User: The target is a transglycosylase SLT domain-containing protein from Labilithrix, possibly a single domain of it. Where does the minibinder sit?

Target: MLAAAIAHRAEEEAPLFKDDADRRKTTALLVAIAFRESSLRADAVGDKVRGKPTSFCAFQIHLPWGAKTREGWTGSDLLEDPDKCVAAAMRLLRVSMSVCPSHPLAWYAAGPSGCGNERAQRISRDRVALAQRLTREIPRPPEKTAGARPGVIVADRPASAPRETFLSGATP

Starting binder: MIDIKNLSPLDRGEVIHQRLQRKLREEDRANGGKRNRAAEQEARAVRREARANKKDFEAFALA

Predicted structure:
């Protein structure tokens, strides 16, 4: 199912953020994007062109007709296997975050022209803000010696952490 | 009651996801689904604009 697929891909791949060993931020971002793109529906199709969809699965992966993802997957493959849907989304997110660091989800939303597009930038800010809010809803686990004092607790204010990945393109 | 600090990484990720999903569903129901539907519509409008640029659309599919 989608929940298991997100958890699986978030653990198997490098995290989307450098300070995210427990995958809180990666999971929150993936949930935020899938919620905004499809209301978390693994079978979602959208962006119809002449009556036929060009966006597939919970993450609305864009494929023109006859196209496959970089991994060789069709739209049907993404609809039938949520693990593939998440894997494709994570690859595209890495591209978006790399190409457009000031608006990390703008490329994902609108492709190469999205980074300079004000509407795509607004979409990026909304999704980053949602991901930041979701991250705050999940407390970071304490160190093994629970209750240990400053310097080992990552309960530093994540929203005020300097230049963490969620800070590119997002204002807390 | 599930304490996520003692779960395997995969089990922790799944519990986190389910908590977030429940929270989002509750918020969305309180708003009758309109806030998220508007976000989906805005994303589609932006992608429609990008598809008018064939180069952008093809790059999107191949990335």
């Amino acid at each position: 199912m989608l929940a298991a697929a997100i958890a699986h891909r978030a653990e198997e791949e490098a995290p989307l953020f450098k300070d995210d060993a427990d995958r809180r931020k990666t999971t929150a971002l993936l949930v935020a994007i899938a919620f905004r793109e499809s209301s978390l529906r693994a079978d979602a199709v959208g962006d119809k062109v002449r009556g036929k969809p060009t966006s597939f699965c919970a993450f609305q992966i864009h494929l023109p007709w006859g196209a496959k993802t970089r991994e060789g997957w069709t739209g049907s493959d993404l609809l039938e296997d949520p693990d593939k849907c998440v894997a494709a989304a994570m690859r595209l997110l890495r591209v978006s975050m790399s190409v457009c660091p000031s608006h990390p989800l703008a490329w994902y939303a609108a492709g190469p022209s999205g980074c300079g597009n004000e509407r795509a930038q607004r979409i990026s800010r909304d999704r980053v803000a949602l991901a930041q809010r979701l991250t705050r809803e999940i407390p970071r686990p304490p160190e093994k010696t629970a209750g240990a004092r400053p310097g080992v607790i990552v309960a530093d204010r994540p929203a005020s952490a300097p230049r963490e990945t969620f800070l590119s393109g997002a204002t807390p | 009651m599930i304490d996520i600090k003692n779960l395997s990484p995969l089990d922790r990720g799944e519990v986190i996801h389910q908590r977030l999903q429940r929270k989002l569903r509750e918020e969305d129901r309180a708003n009758g689904g309109k806030r998220n539907r508007a976000a989906e519509q805005e994303a589609r409008a932006v992608r429609r604009e990008a598809r008018a640029n064939k180069k952008d659309f093809e790059a999107f599919a191949l990335a």

Reply: The binder's helix 1 lies on a largely nonpolar patch including target I6, V31 and F35. Helix 2 crosses a more polar surface around target E37, S39 and R119, and helix 3 reaches target W107. All structures and outcomes here come from computation rather than measurement.

User: What does L24P in helix 1 do?

Reply: It is predicted to destabilize the complex severely and is dropped. Leucine rests against target F35 and L134, whereas the proline variant cannot be placed reliably. Proline lacks a backbone NH, so it probably disrupts the helix as well as the packing.

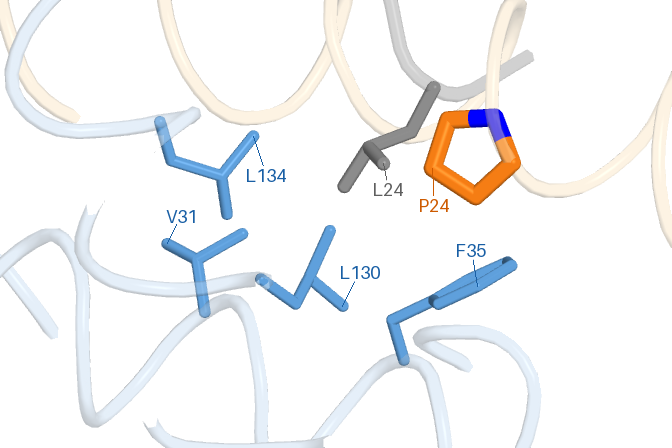
L24P with target V31, F35, L130 and L134; close-ups show the old side chain gray, the new orange and target residues blue. Here and below, any dashes link polar atoms that lie close in one sampled model; the text follows the consensus of the predictions, so the two can differ.

User: And H17V, on the same helix?

Reply: It is far superior by the score and becomes the working design. Valine keeps histidine's contacts with target A3, I6 and V31, giving up L2. A compact hydrocarbon plausibly suits this patch better than a polar ring. Elsewhere, binder R12 and R25 gain packing against target P141 and L40, while binder P9 leaves target E11.

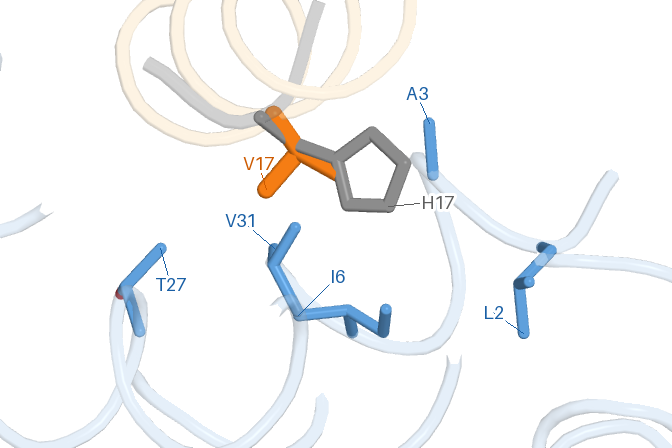
H17V with target L2, A3, I6 and V31.

User: How about R51L in helix 2?

Reply: The score is about level, so arginine stays. Contact with target V49 gives way to contact with H62, apparently an even trade.

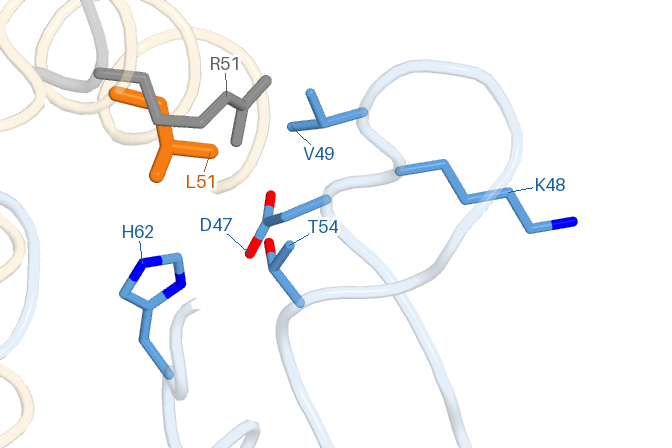
R51L with target D47, V49 and H62.

User: What if the next step is V17I?

Reply: It is predicted to be harmless, without improving on valine, which stays. The extra carbon reaches target A7 and T27, but other contacts lapse, including binder L20 against target L134. Either branched hydrocarbon seems to fit.

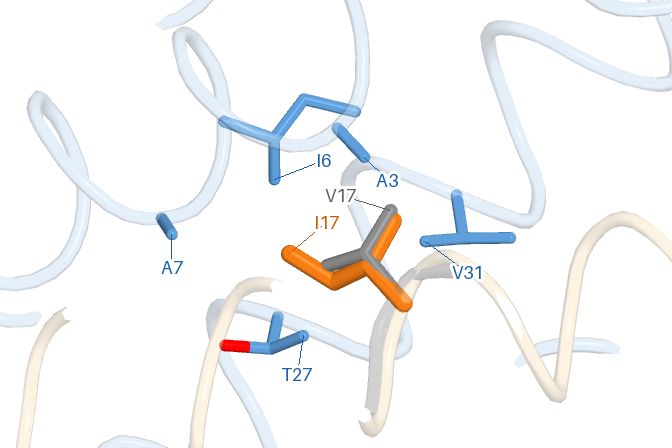
V17I with target I6, A7, T27 and V31.

User: And R12L in helix 1?

Reply: This is predicted to be neutral and is not kept. Arginine hydrogen-bonds to the backbone of target P139 and R140 and touches P141, while leucine makes no lasting contact. Those interactions evidently contribute little.

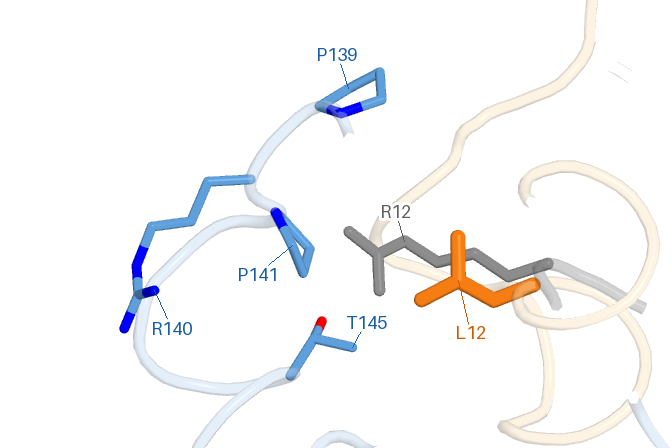
R12L with target P139, R140 and P141.

User: What about L10D/E27Y/V46I, across helices 1 and 2?

Reply: The combination is inferior by the score and is discarded. Binder D10 replaces packing on target A7 and H8 with a hydrogen bond to H8. Binder Y27 forfeits the salt bridge to target R133, while binder I46 keeps valine's partners. The lost packing or charge pair could be responsible, but neither is isolated.

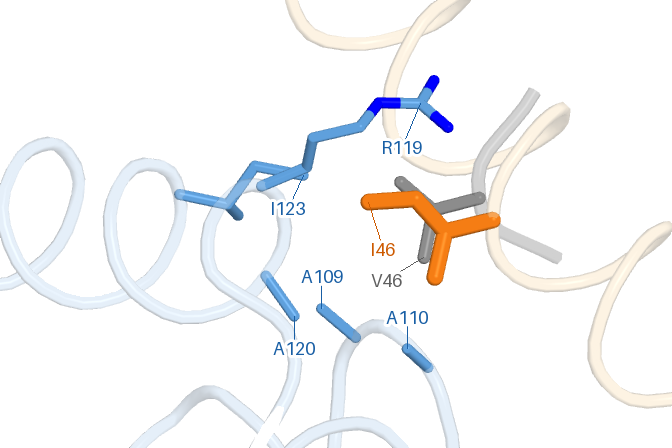
V46I with target A110, R119, A120 and I123.

User: How does F60W fare in helix 3?

Reply: It is neither superior nor inferior by the score, so phenylalanine remains. Both rings meet target H62, W107 and G111. Tryptophan exchanges target Y108 for A109, A110 and P112, and hydrogen-bonds to the W107 backbone. The wider contact brings no clear predicted benefit.

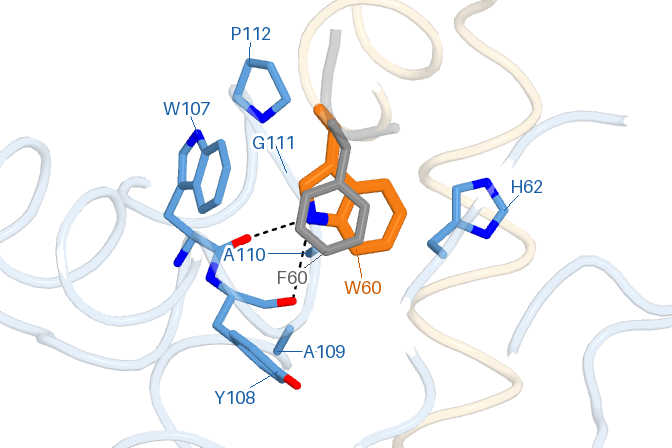
F60W with target H62, W107, Y108 and P112.

User: And D56E/F57M/A63S, near the binder's C-terminus?

Reply: Together they are predicted to be harmless, though none is kept. All three positions disengage: 56 from target P112 and S113, 57 from target T54 and P64, and 63 from target R91 and W107. This suggests that those contacts bear little load.

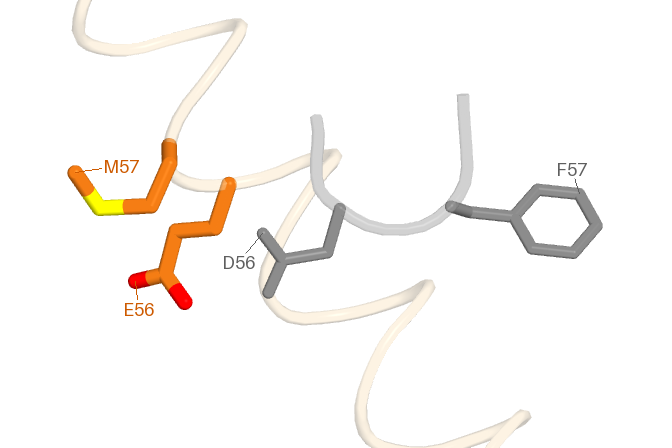
D56E/F57M, with the old binder laid onto the new pose and no target residue near enough to draw.

User: What does A61K do in helix 3?

Reply: Predicted stability hardly changes, and alanine stays. Its small contact with target P64, which lysine loses, appears dispensable.

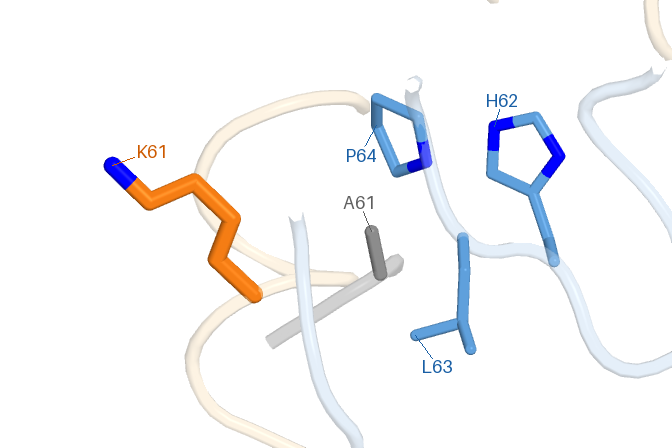
A61K with target H62, L63 and P64.

User: What comes of V17Y/K23N/E40D?

Reply: This step is predicted to be very harmful and is rejected. Tyrosine adds target L2 and L40 to valine's contacts, but returns a bulky, partly polar ring to a nonpolar patch. Binder N23 turns a salt bridge with target E137 into a hydrogen bond. In helix 2, the shorter D40 loses packing on target E37 and hydrogen bonds to S39, and binder N36 loses its bond to the target F35 backbone. Any of these could contribute.

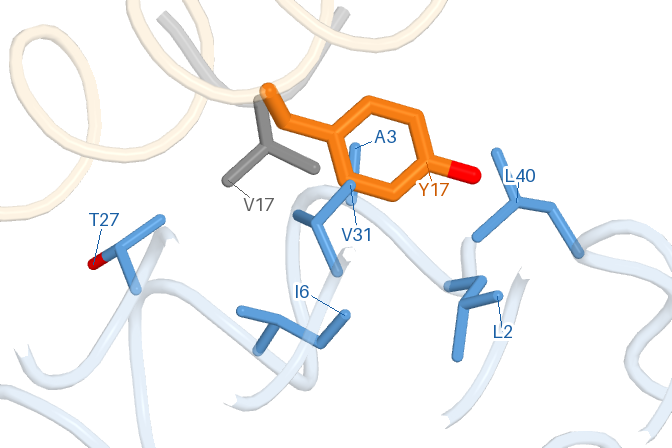
V17Y with target L2, I6, V31 and L40.

User: And R25Y in helix 1?

Reply: It roughly ties by the score, leaving the working design unchanged. Tyrosine keeps arginine's contact with target L40, adds F35 and S39, and bonds to the S39 backbone. The contacts do not explain the lack of gain.

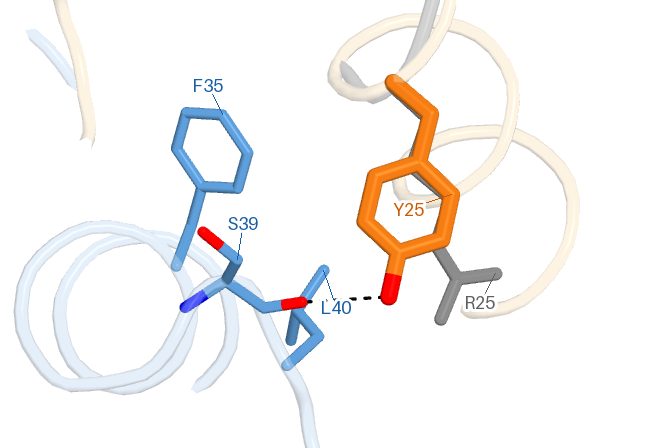
R25Y with target F35, S39 and L40.

User: What about Q21F/R35H/E40Q?

Reply: The trio is predicted to stabilize the complex and joins H17V in the working design. Binder Q21 touches only target L40, whereas F21 also reaches target L2, A3, I6 and V31, plausibly burying more nonpolar surface. In helix 2, H35 removes a positive charge from beside target R36. Binder Q40 still meets target E37 and bonds to S39, while its bond to the target backbone moves from S39 to R36. No single edit can take the credit.

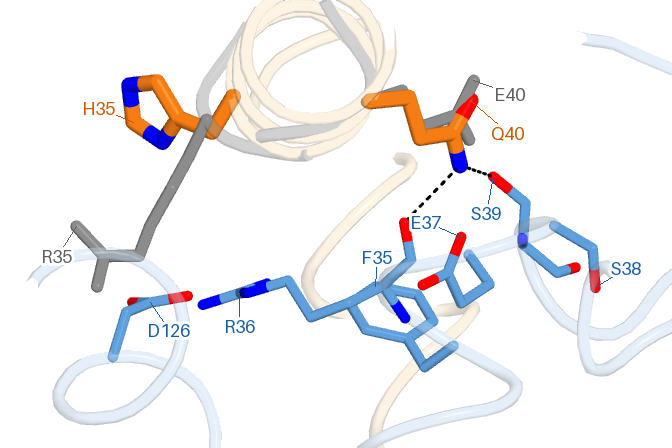
R35H/E40Q with target R36, E37, S39 and D126.

User: How does D56N compare?

Reply: It is predicted to be harmless, with no advantage, so aspartate stays. Asparagine keeps the hydrogen bond to target S113 and adds bonds to the A110 and S113 backbone, but leaves P112. Such bonds may merely replace those with water.

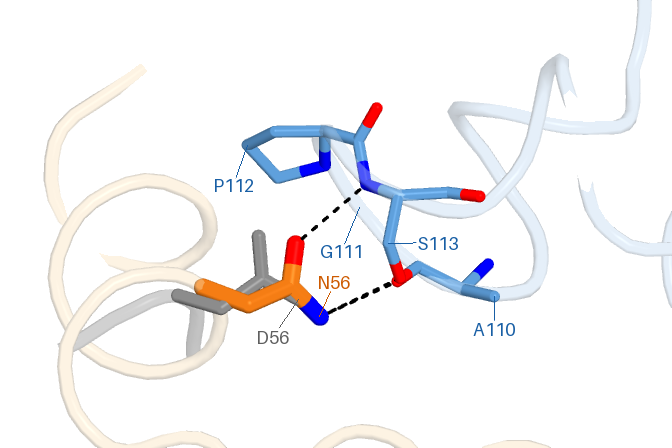
D56N with target A110, P112 and S113.

User: And K34R/H35R/F57Y, across helices 2 and 3?

Reply: The score is much the same, and the edits are not adopted. Position 34 has no stable contact either way, and binder Y57 settles on target P64, which phenylalanine only grazes. Binder R35 again approaches target R36 but also pairs with target D126, perhaps offsetting the repulsion.

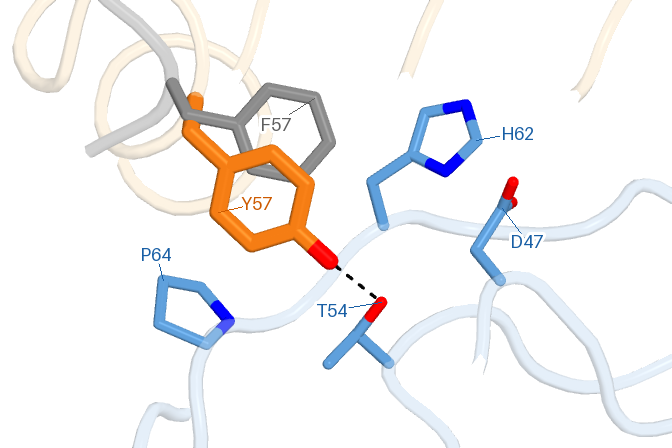
F57Y with target T54, H62 and P64.

User: What does N36D do in helix 2?

Reply: It is predicted to destabilize the complex, so asparagine stays. The amide lies against target F35 and hydrogen-bonds to its backbone, as well as to R36 and S39. Aspartate retains only target S39, and binder Q40 loses its bond to the target R36 backbone. The site probably needs a hydrogen-bond donor, which aspartate's side chain lacks.

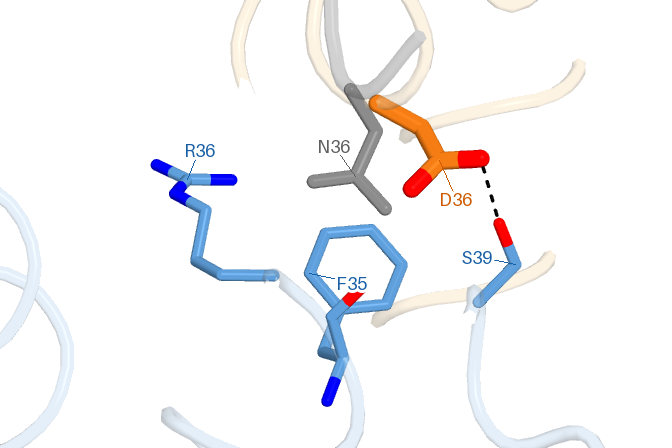
N36D with target F35, R36 and S39.

User: And R25F/R47K/D56T, one in each helix?

Reply: This step is predicted to be neutral and is not kept. Binder F25 still touches target L40. Binder K47 preserves the salt bridges to target E37 and D47 without arginine's packing, suggesting that charge may be enough. Binder T56 holds target P112 but loses the S113 bond.

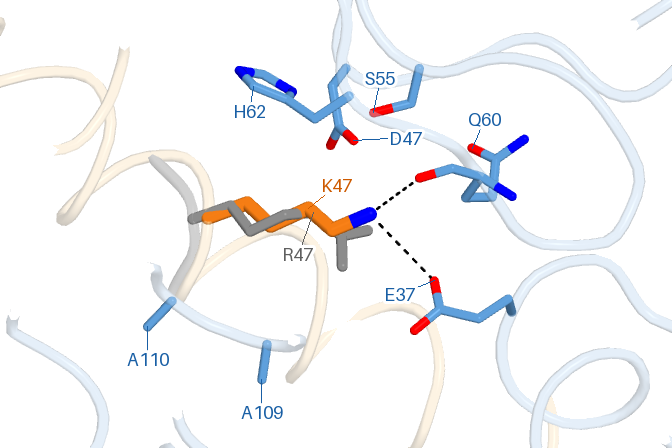
R47K with target E37, D47, H62 and A109.

User: Which design is best overall, and what does this target want?

Reply: The best carries H17V/Q21F/R35H/E40Q. It is far superior to the start by the score, with a confidently predicted interface.

Final binder: MIDIKNLSPLDRGEVIVQRLFRKLREEDRANGGKHNRAAQQEARAVRREARANKKDFEAFALA

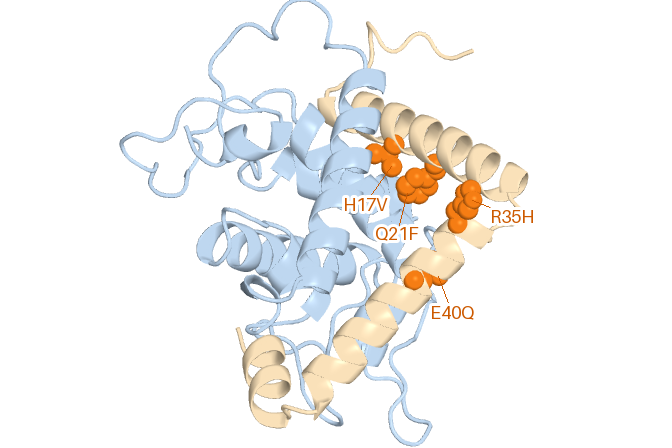
The final complex, with the target pale blue, the binder pale orange and side chains that differ from the start as orange spheres.

The predictions favor a nonpolar face on an intact helix 1. The clearest preference is valine or isoleucine at binder position 17, against target A3, I6 and V31, with binder L24 covering target F35 and L134. In helix 2, they favor the N36 amide beside target F35, R36 and S39. Binder F21, H35 and Q40 are supported only as a group, as is keeping L10, E27 and V46. Binder K23 and R47 supply salt bridges, though their individual worth is untested.

The edits to avoid are proline at 24, histidine at 17, aspartate at 36, and the combinations V17Y/K23N/E40D and L10D/E27Y/V46I. Binder positions 12, 25 and 51 and helix 3 tolerate the edits tried, but extra contacts there bring no predicted gain in binding.